The target was guanine nucleotide-binding protein subunit beta-like protein 1 from oysters (Ostreidae).

Target sequence: MSVPGPPDPVFTLRGSGSPITYLKFSDPSTQQLFSGSEDGTIHIWDLKTHRSKGTLKTSSGQSVLWMEFISSDQLVTFGKDGVAHIYKAADGSWKHTGEIRTSAMGFCGGIILRQDNLLALPSNKTSAIDLYDLKTLQKVRSLFDSSSKLGMTMSIKSIADSSQFFVGYEDGSIGLWDSKHSEILDRTKFFEECVMCLDYSSGANLGICGSPSNMLSTWSTTENQIMKGSRLEIKNPGFNDIRIRGDHKIFATAGWDHTVRIFGVKKLRPLAVLTYHKDSVQCLDFSRDNMLACGSKDQHISLWKIY

Starting minibinder: MSAEQLKVKLKPVAKVLYRRNDREADRILDALSDEDLQVRYDKWRSNMPAMGPGLRMNGVDVEKFLAG

Here is the predicted structure of the unmutated complex.
Amino acid sequence: MSVPGPPDPVFTLRGSGSPITYLKFSDPSTQQLFSGSEDGTIHIWDLKTHRSKGTLKTSSGQSVLWMEFISSDQLVTFGKDGVAHIYKAADGSWKHTGEIRTSAMGFCGGIILRQDNLLALPSNKTSAIDLYDLKTLQKVRSLFDSSSKLGMTMSIKSIADSSQFFVGYEDGSIGLWDSKHSEILDRTKFFEECVMCLDYSSGANLGICGSPSNMLSTWSTTENQIMKGSRLEIKNPGFNDIRIRGDHKIFATAGWDHTVRIFGVKKLRPLAVLTYHKDSVQCLDFSRDNMLACGSKDQHISLWKIY
Amino acid sequence: MSAEQLKVKLKPVAKVLYRRNDREADRILDALSDEDLQVRYDKWRSNMPAMGPGLRMNGVDVEKFLAG
């Protein structure tokens, strides 16, 4: 491959009819992409035909914040109405099998703590995280740091194969939590504004977070402490999402400036600027086959092969 | 500034920062105490130099927000 970075997406998915708020590739064997929209609809896209094969209606028509596969045949979704829905694949479709009503305002999505079989979701108590047993769907614990005013929970991100996870807060801090402990393990302030988005790679021991400004910040962890890394200045302010690819060699940012920017992880070097979208890029997901999906307020999804 | 006046000023910025539509932004702001509204107003006003350009790209009238 001698061509430097793709000038255009390899495919576009149109017809959602609503701004795209979340994206999730399915297991590679099924070759599907799930998209959540501002109107609460989830589209299931067939990656072989690039057409919608069906939809799920998850709630009261409020935006889809997050979705995640519990297993190859189970999906959890979370909406801005503060309701999590569980679906199971059966007979060629997805059947609703349970729900959790959090009473949260629905500021961000959650995570699955796979080794603990727990679902972590933002609480109706500001800054708190509620832990739910995935088998019973009952709340088993609430995590809250009473020693500081962190503001709204803006992002929750898992650490692979760990009971630990990161939370990004409205006060500009990132917290490190462990589901097995009642107290926050560490908390570090990165921004005066807020944390808009974050991601973390265990393989690289590298976290990256974005703000409403034009700054990205990185961190690493050592002995349950967050160690500030580098700062990276971008041309235009505002980030909605950050994703580190599974091989931890590149990461992508979803910009308010309508761009998707690709960086190398090792040296934090700019590699590409993807300029397809006509409005803010809202969400990103990497597949295991080096595909990148980008979802925008322009109601379109772009698909890119990033080698 | 009254709570209602603060909500009017905060709503356009809240829509961008919290990635919300009109109804969702109203729900968030209505759930905040008067103190929480004031704290956010003071913070966002003081950070406007850093985030204002991006807010303008998202259709926020930054000058109207800053107007006293």
């Amino acid at each position: 491959m001698s061509v430097p970075g793709p000038p255009d997406p390899v495919f576009t998915l149109r017809g959602s009819g609503s701004p795209i708020t979340y994206l999730k590739f399915s297991d590679p064997s099924t070759q599907q992409l799930f998209s959540g929209s501002e109107d609460g609809t989830i589209h299931i896209w067939d990656l072989k035909t690039h057409r919608s094969k069906g939809t799920l209606k998850t709630s009261s028509g409020q935006s889809v914040l997050w979705m995640e596969f519990i297993s190859s045949d189970q999906l959890v979704t979370f909406g801005k109405d503060g309701v999590a829905h569980i679906y199971k694949a059966a007979d060629g479709s997805w059947k609703h099998t349970g729900e959790i009503r959090t009473s949260a305002m629905g500021f961000c999505g959650g995570i699955i703590l796979r080794q603990d079989n727990l679902l972590a979701l933002p609480s109706n108590k500001t800054s708190a995280i509620d832990l739910y047993d995935l088998k019973t769907l009952q709340k088993v614990r609430s995590l809250f740091d009473s020693s500081s005013k962190l503001g709204m929970t803006m992002s929750i991100k898992s650490i692979a194969d760990s009971s630990q996870f990161f939370v990004g807060y409205e006060d500009g801090s990132i917290g490190l939590w462990d589901s097995k402990h009642s107290e926050i393990l560490d908390r570090t302030k990165f921004f005066e504004e807020c944390v808009m988005c974050l991601d973390y790679s265990s393989g690289a021991n590298l976290g990256i977070c974005g703000s409403p400004s034009n700054m990205l910040s990185t961190w690493s962890t050592t002995e349950n402490q967050i160690m500030k890394g580098s700062r990276l200045e971008i041309k235009n302010p505002g980030f909605n999402d950050i994703r580190i690819r599974g091989d931890h060699k590149i990461f992508a940012t979803a910009g308010w400036d309508h761009t998707v920017r690709i960086f190398g992880v090792k040296k934090l070097r700019p590699l590409a600027v993807l300029t397809y979208h006509k409005d803010s890029v809202q969400c990103l997901d990497f597949s295991r086959d080096n595909m990148l999906a980008c979802g925008s307020k322009d109601q379109h999804i772009s698909l890119w092969k990033i080698y | 500034m009254s709570a209602e006046q603060l909500k009017v000023k905060l709503k356009p910025v809240a829509k961008v920062l919290y990635r919300r539509n009109d109804r969702e932004a109203d729900r968030i702001l209505d759930a905040l105490s008067d103190e929480d509204l004031q704290v956010r107003y003071d913070k966002w006003r003081s950070n406007m130099p850093a985030m204002g350009p991006g807010l303008r790209m998202n259709g926020v009238d930054v000058e109207k927000f800053l107007a006293g």

Nothing was measured in a laboratory: every structure and outcome below was a computed prediction.

The first candidate carried the swap E24R. In the starting design, which served as the initial template, binder Glu24 formed a salt bridge with target Lys80 and hydrogen bonds to Ser63. Predicted affinity was sharply lowered. The variant could not be placed reliably on the target, but repulsion between arginine and Lys80 was a plausible cause. Glu24 stayed.

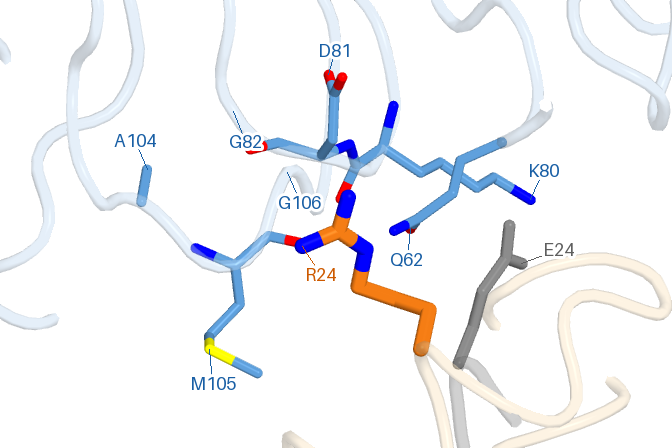
E24R overlaid on the template's pose near target Gln62, Lys80 and Met105, with the old side chain gray, the new one orange and target residues blue. Only one of the repeated predictions is pictured each time, with dashes for its possible hydrogen bonds; the text counts only contacts that most of the models share.

R40Y replaced a binder arginine that paired with target Glu170. The computed verdict was strongly destabilizing for binding, and the swap was dropped. No dependable binding geometry emerged, probably because neutral tyrosine could not reproduce the salt bridge.

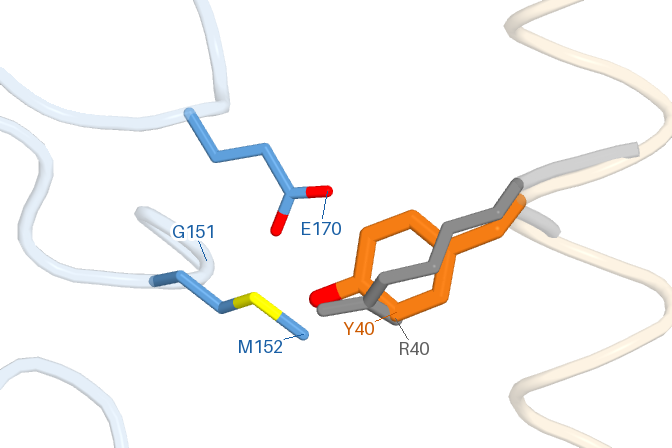
R40Y overlaid on the template's pose near target Gly151, Met152 and Glu170.

R20Y and N58M came together. Binder Arg20, in a loop, lay against the similarly charged target Lys80 and hydrogen-bonded to the Gly106 backbone, while binder Asn58 bonded to target Ser280. Predicted association was favored, and this candidate became the template. Tyr20 rested on target Phe107 and Met58 on target Trp256, although binder Lys43 lost contacts. Relief of repulsion and added nonpolar packing could both have helped, so neither swap could be credited alone.

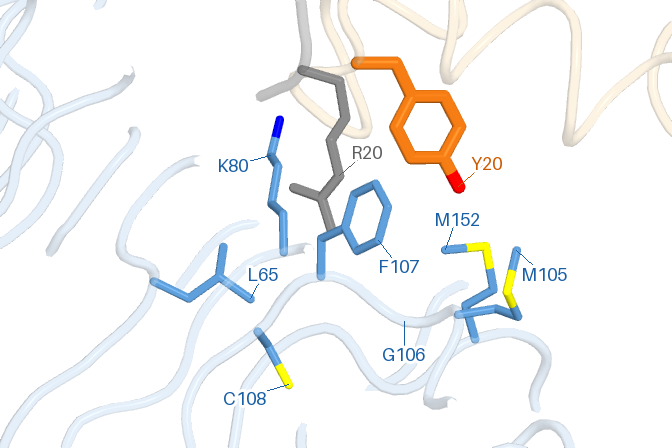
R20Y among target Lys80, Met105, Gly106 and Phe107.

L32F enlarged a binder loop leucine that had no consistent target contact. Predicted affinity was raised, and the swap was carried forward. Phe32 reached target Met152, while binder Arg19 and Tyr20 gained hydrogen bonds to the target backbone. The ring probably spanned a gap that leucine could not, and methionine is a good partner for an aromatic face.

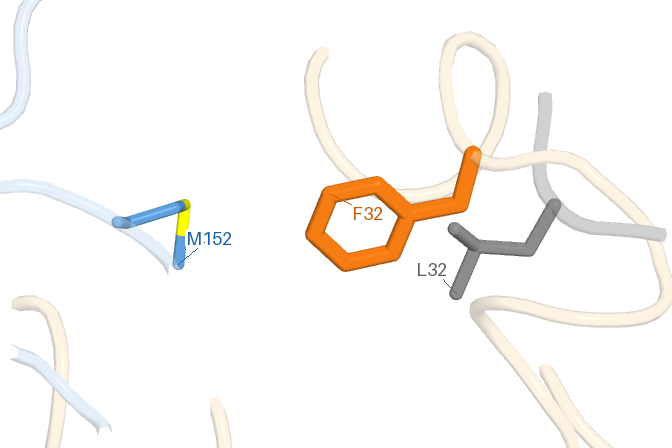
L32F beside target Met152.

The next candidate combined Y20D and G54F. Binder Tyr20 lay against target Lys80 and Phe107 and bonded to the backbone of Met105 and Gly106; binder Gly54 only grazed target Pro212, Pro237 and Trp256. The pair was computed to be neutral for binding and was not kept. Asp20 formed a salt bridge with Lys80, and Phe54 covered both prolines, Trp256 and target Glu193. These gains may have been offset as binder Tyr18 and Phe32 lost packing against target methionines.

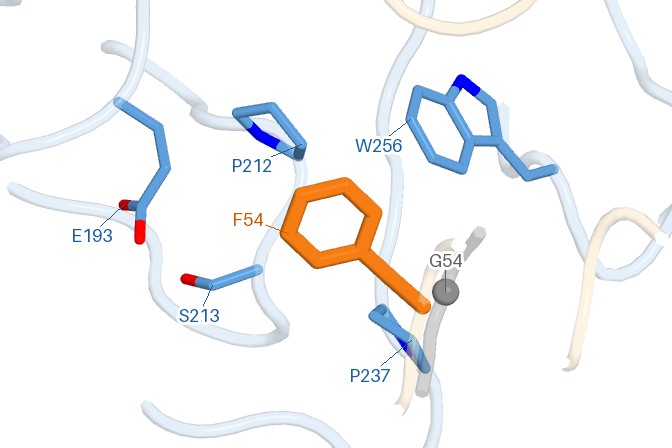
G54F among target Glu193, Pro212, Pro237 and Trp256.

R23A shortened a residue in the binder's second helix that had no lasting contact with the target. Modelled association was on par with the template, which was retained. Alanine found no partner either, suggesting that this position contributed little to recognition.

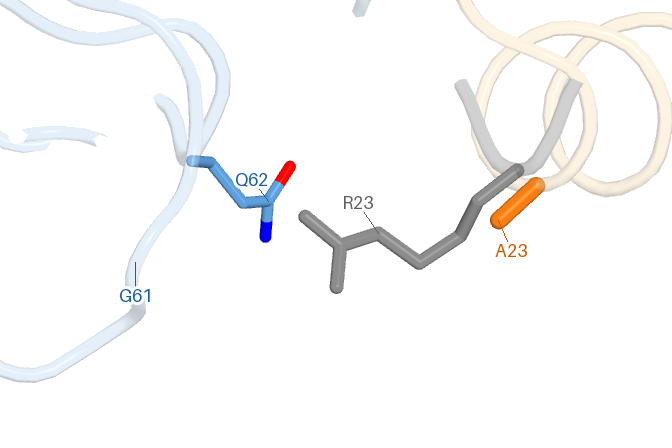
R23A near target Gly61 and Gln62.

I28V trimmed a binder isoleucine seated on target Met105 and Phe107. Predicted affinity was neither raised nor lowered, and Ile28 stayed. Valine only brushed Met105, so some packing here appeared dispensable.

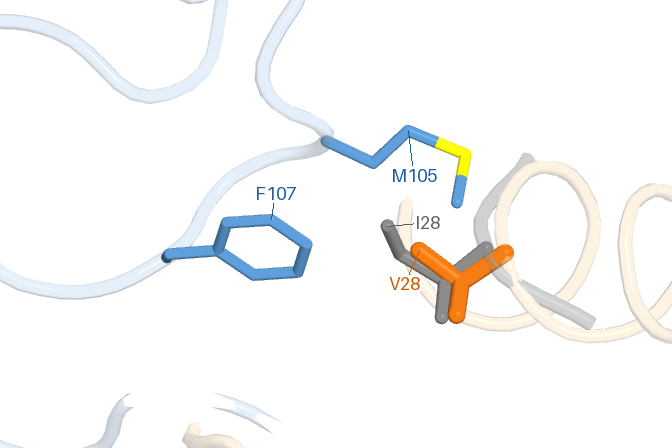
I28V beside target Met105 and Phe107.

L17I was paired with N21D. Binder Leu17 rested on target Pro212, and binder Asn21 skimmed target Glu38. The computed verdict was neutral, leaving the template unchanged. Ile17 kept Pro212 and added target Met196, while Asp21 had no regular partner. Binder Met51 lost its own contact with Pro212, so packing seemed to have been merely redistributed.

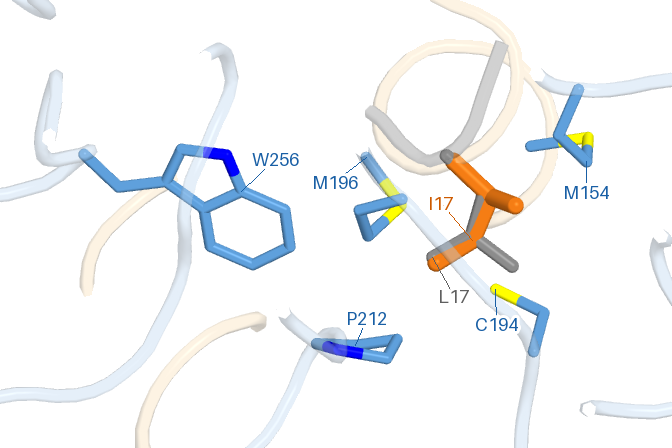
L17I among target Cys194, Met196 and Pro212.

Y18R replaced a binder tyrosine that lay against target Met154 and Glu170 and hydrogen-bonded to the latter. Predicted association was disfavored relative to the template, and Tyr18 stayed. Arg18 formed a salt bridge with Glu170 and touched target Met152 and Met154, but binder Arg19 lost its bonds to the backbone of target Met196 and Asn240. The new charge pair apparently did not repay the loss of the ring and the disturbance next door.

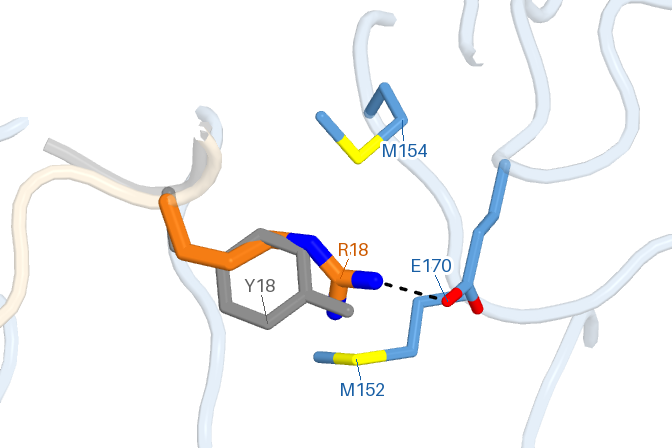
Y18R beside target Met152, Met154 and Glu170.

E24H and M57I were tried together. Binder Glu24 paired with target Lys80 and bonded to Ser63, but also sat near the negative Glu38; binder Met57 lay across target Pro237, Trp256 and Asp257. Predicted affinity was essentially unchanged, and neither swap was kept. His24 leaned on Lys80 and bonded to target Gln62, while Ile57 retained Pro237 and Trp256. The salt bridge thus seemed replaceable, suggesting that E24R had suffered from arginine's charge or length.

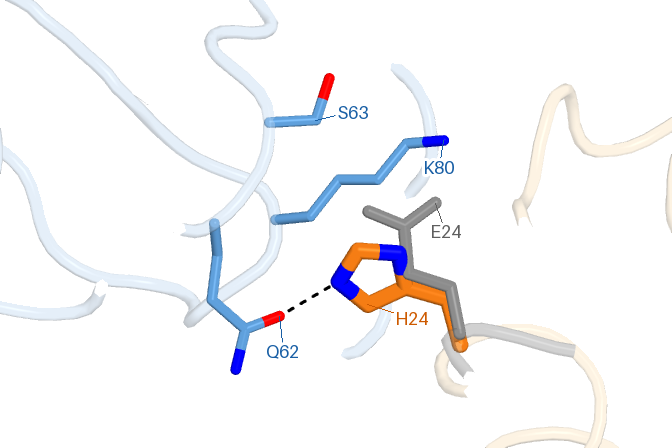
E24H near target Gln62, Ser63 and Lys80.

Y20A removed the binder ring that lay against target Lys80 and Phe107, at a position bonded to the backbone of Met105 and Gly106. The swap was computed to stabilize binding and entered the template. Ala20 still touched Phe107, binder Glu24 now reached that ring too, and binder Leu17 gained target Cys194. With other contacts lost, these changes did not clearly explain the gain; perhaps a small side chain let the loop settle more easily.

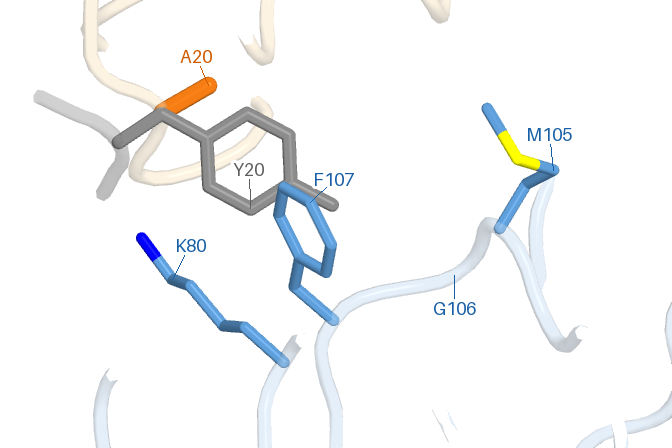
Y20A among target Lys80, Met105, Gly106 and Phe107.

M57Y placed a ring where binder Met57 spanned target Pro237, Trp256 and Asp257. Expected association matched that of the template, which stood. Tyr57 kept Pro237 and exchanged the other contacts for packing and a hydrogen bond with target Asn236, apparently an even trade.

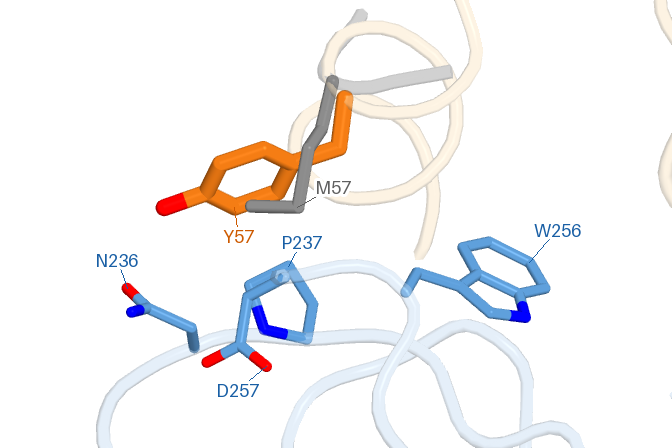
M57Y near target Asn236, Pro237, Trp256 and Asp257.

M58F altered the binder methionine resting on target Trp256. Predicted affinity neither rose nor fell, and Met58 stayed. Phe58 kept Trp256 and also reached target Ser280, suggesting that either hydrophobic side chain could cover the tryptophan adequately.

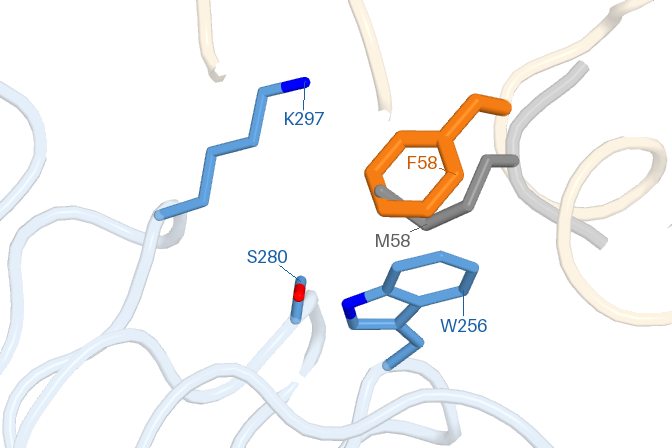
M58F beside target Trp256, Ser280 and Lys297.

R27A truncated a binder arginine that by then made only glancing contact with target Lys80 and Phe107. The modelled effect on binding was neutral, and the swap was set aside. Ala27 made no persistent contact, and there had probably been little to lose.

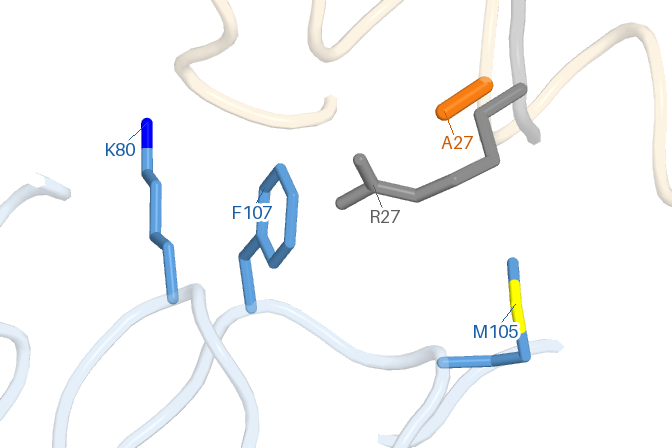
R27A near target Lys80, Met105 and Phe107.

M57E introduced a charge where binder Met57 met target Pro237, Trp256 and Asp257. Predicted association was level with the template, which kept its methionine. Glu57 only skirted target Trp256, Asp257 and His258. Tolerance of an acid so near an aspartate suggested a peripheral position with room to turn toward water.

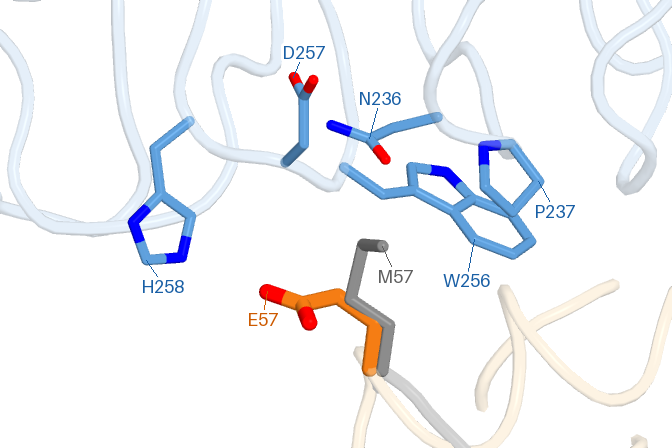
M57E near target Pro237, Trp256, Asp257 and His258.

R27M was combined with I28F. Binder Arg27 grazed target Lys80 and Phe107, while binder Ile28 now sat on target Phe107 and Met152. Predicted affinity was about the same, and neither swap was adopted. Met27 brushed target Gln62, and Phe28 lay against target Lys80, Met105 and Phe107. Binder Ala20 lost Phe107 and binder Tyr18 changed partners, so the larger ring may simply have displaced its neighbors.

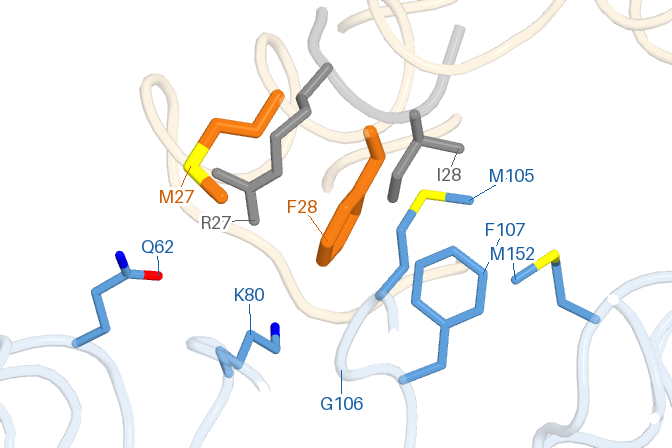
I28F and R27M among target Gln62, Lys80, Met105, Phe107 and Met152.

The best design overall differed from the start by R20A, L32F and N58M. It was predicted to bind far better, with a confidently modelled interface.

Final minibinder: MSAEQLKVKLKPVAKVLYRANDREADRILDAFSDEDLQVRYDKWRSNMPAMGPGLRMMGVDVEKFLAG

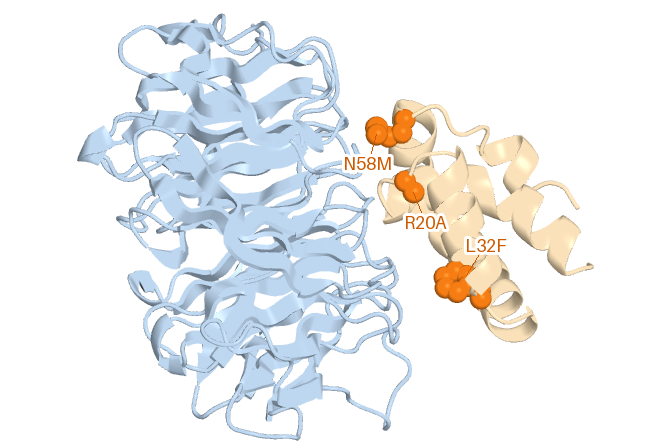
The final complex, with the target pale blue, the binder pale orange and side chains that differ from the start as orange spheres.

The predictions favored a binder that held target Glu170 with both a salt bridge from Arg40 and a hydrogen bond from Tyr18, while binder Arg19, never itself varied, bonded to the target backbone. Around these they favored nonpolar cover: an aromatic ring at binder position 32 for target Met152, a hydrophobic residue at 28 near target Phe107, leucine or isoleucine at 17 for target Pro212, and methionine or phenylalanine at 58 for target Trp256. Binder Val16, Asn47 and Met51 also lined the interface but went untested.

Near target Lys80, alanine fared best at binder position 20, and position 24 accepted glutamate or, in a paired swap, histidine. Binder positions 23, 27 and 57 were permissive. The predictions argued against placing arginine beside Lys80, giving up Arg40, or trading the Tyr18 ring for arginine, even when that created a salt bridge.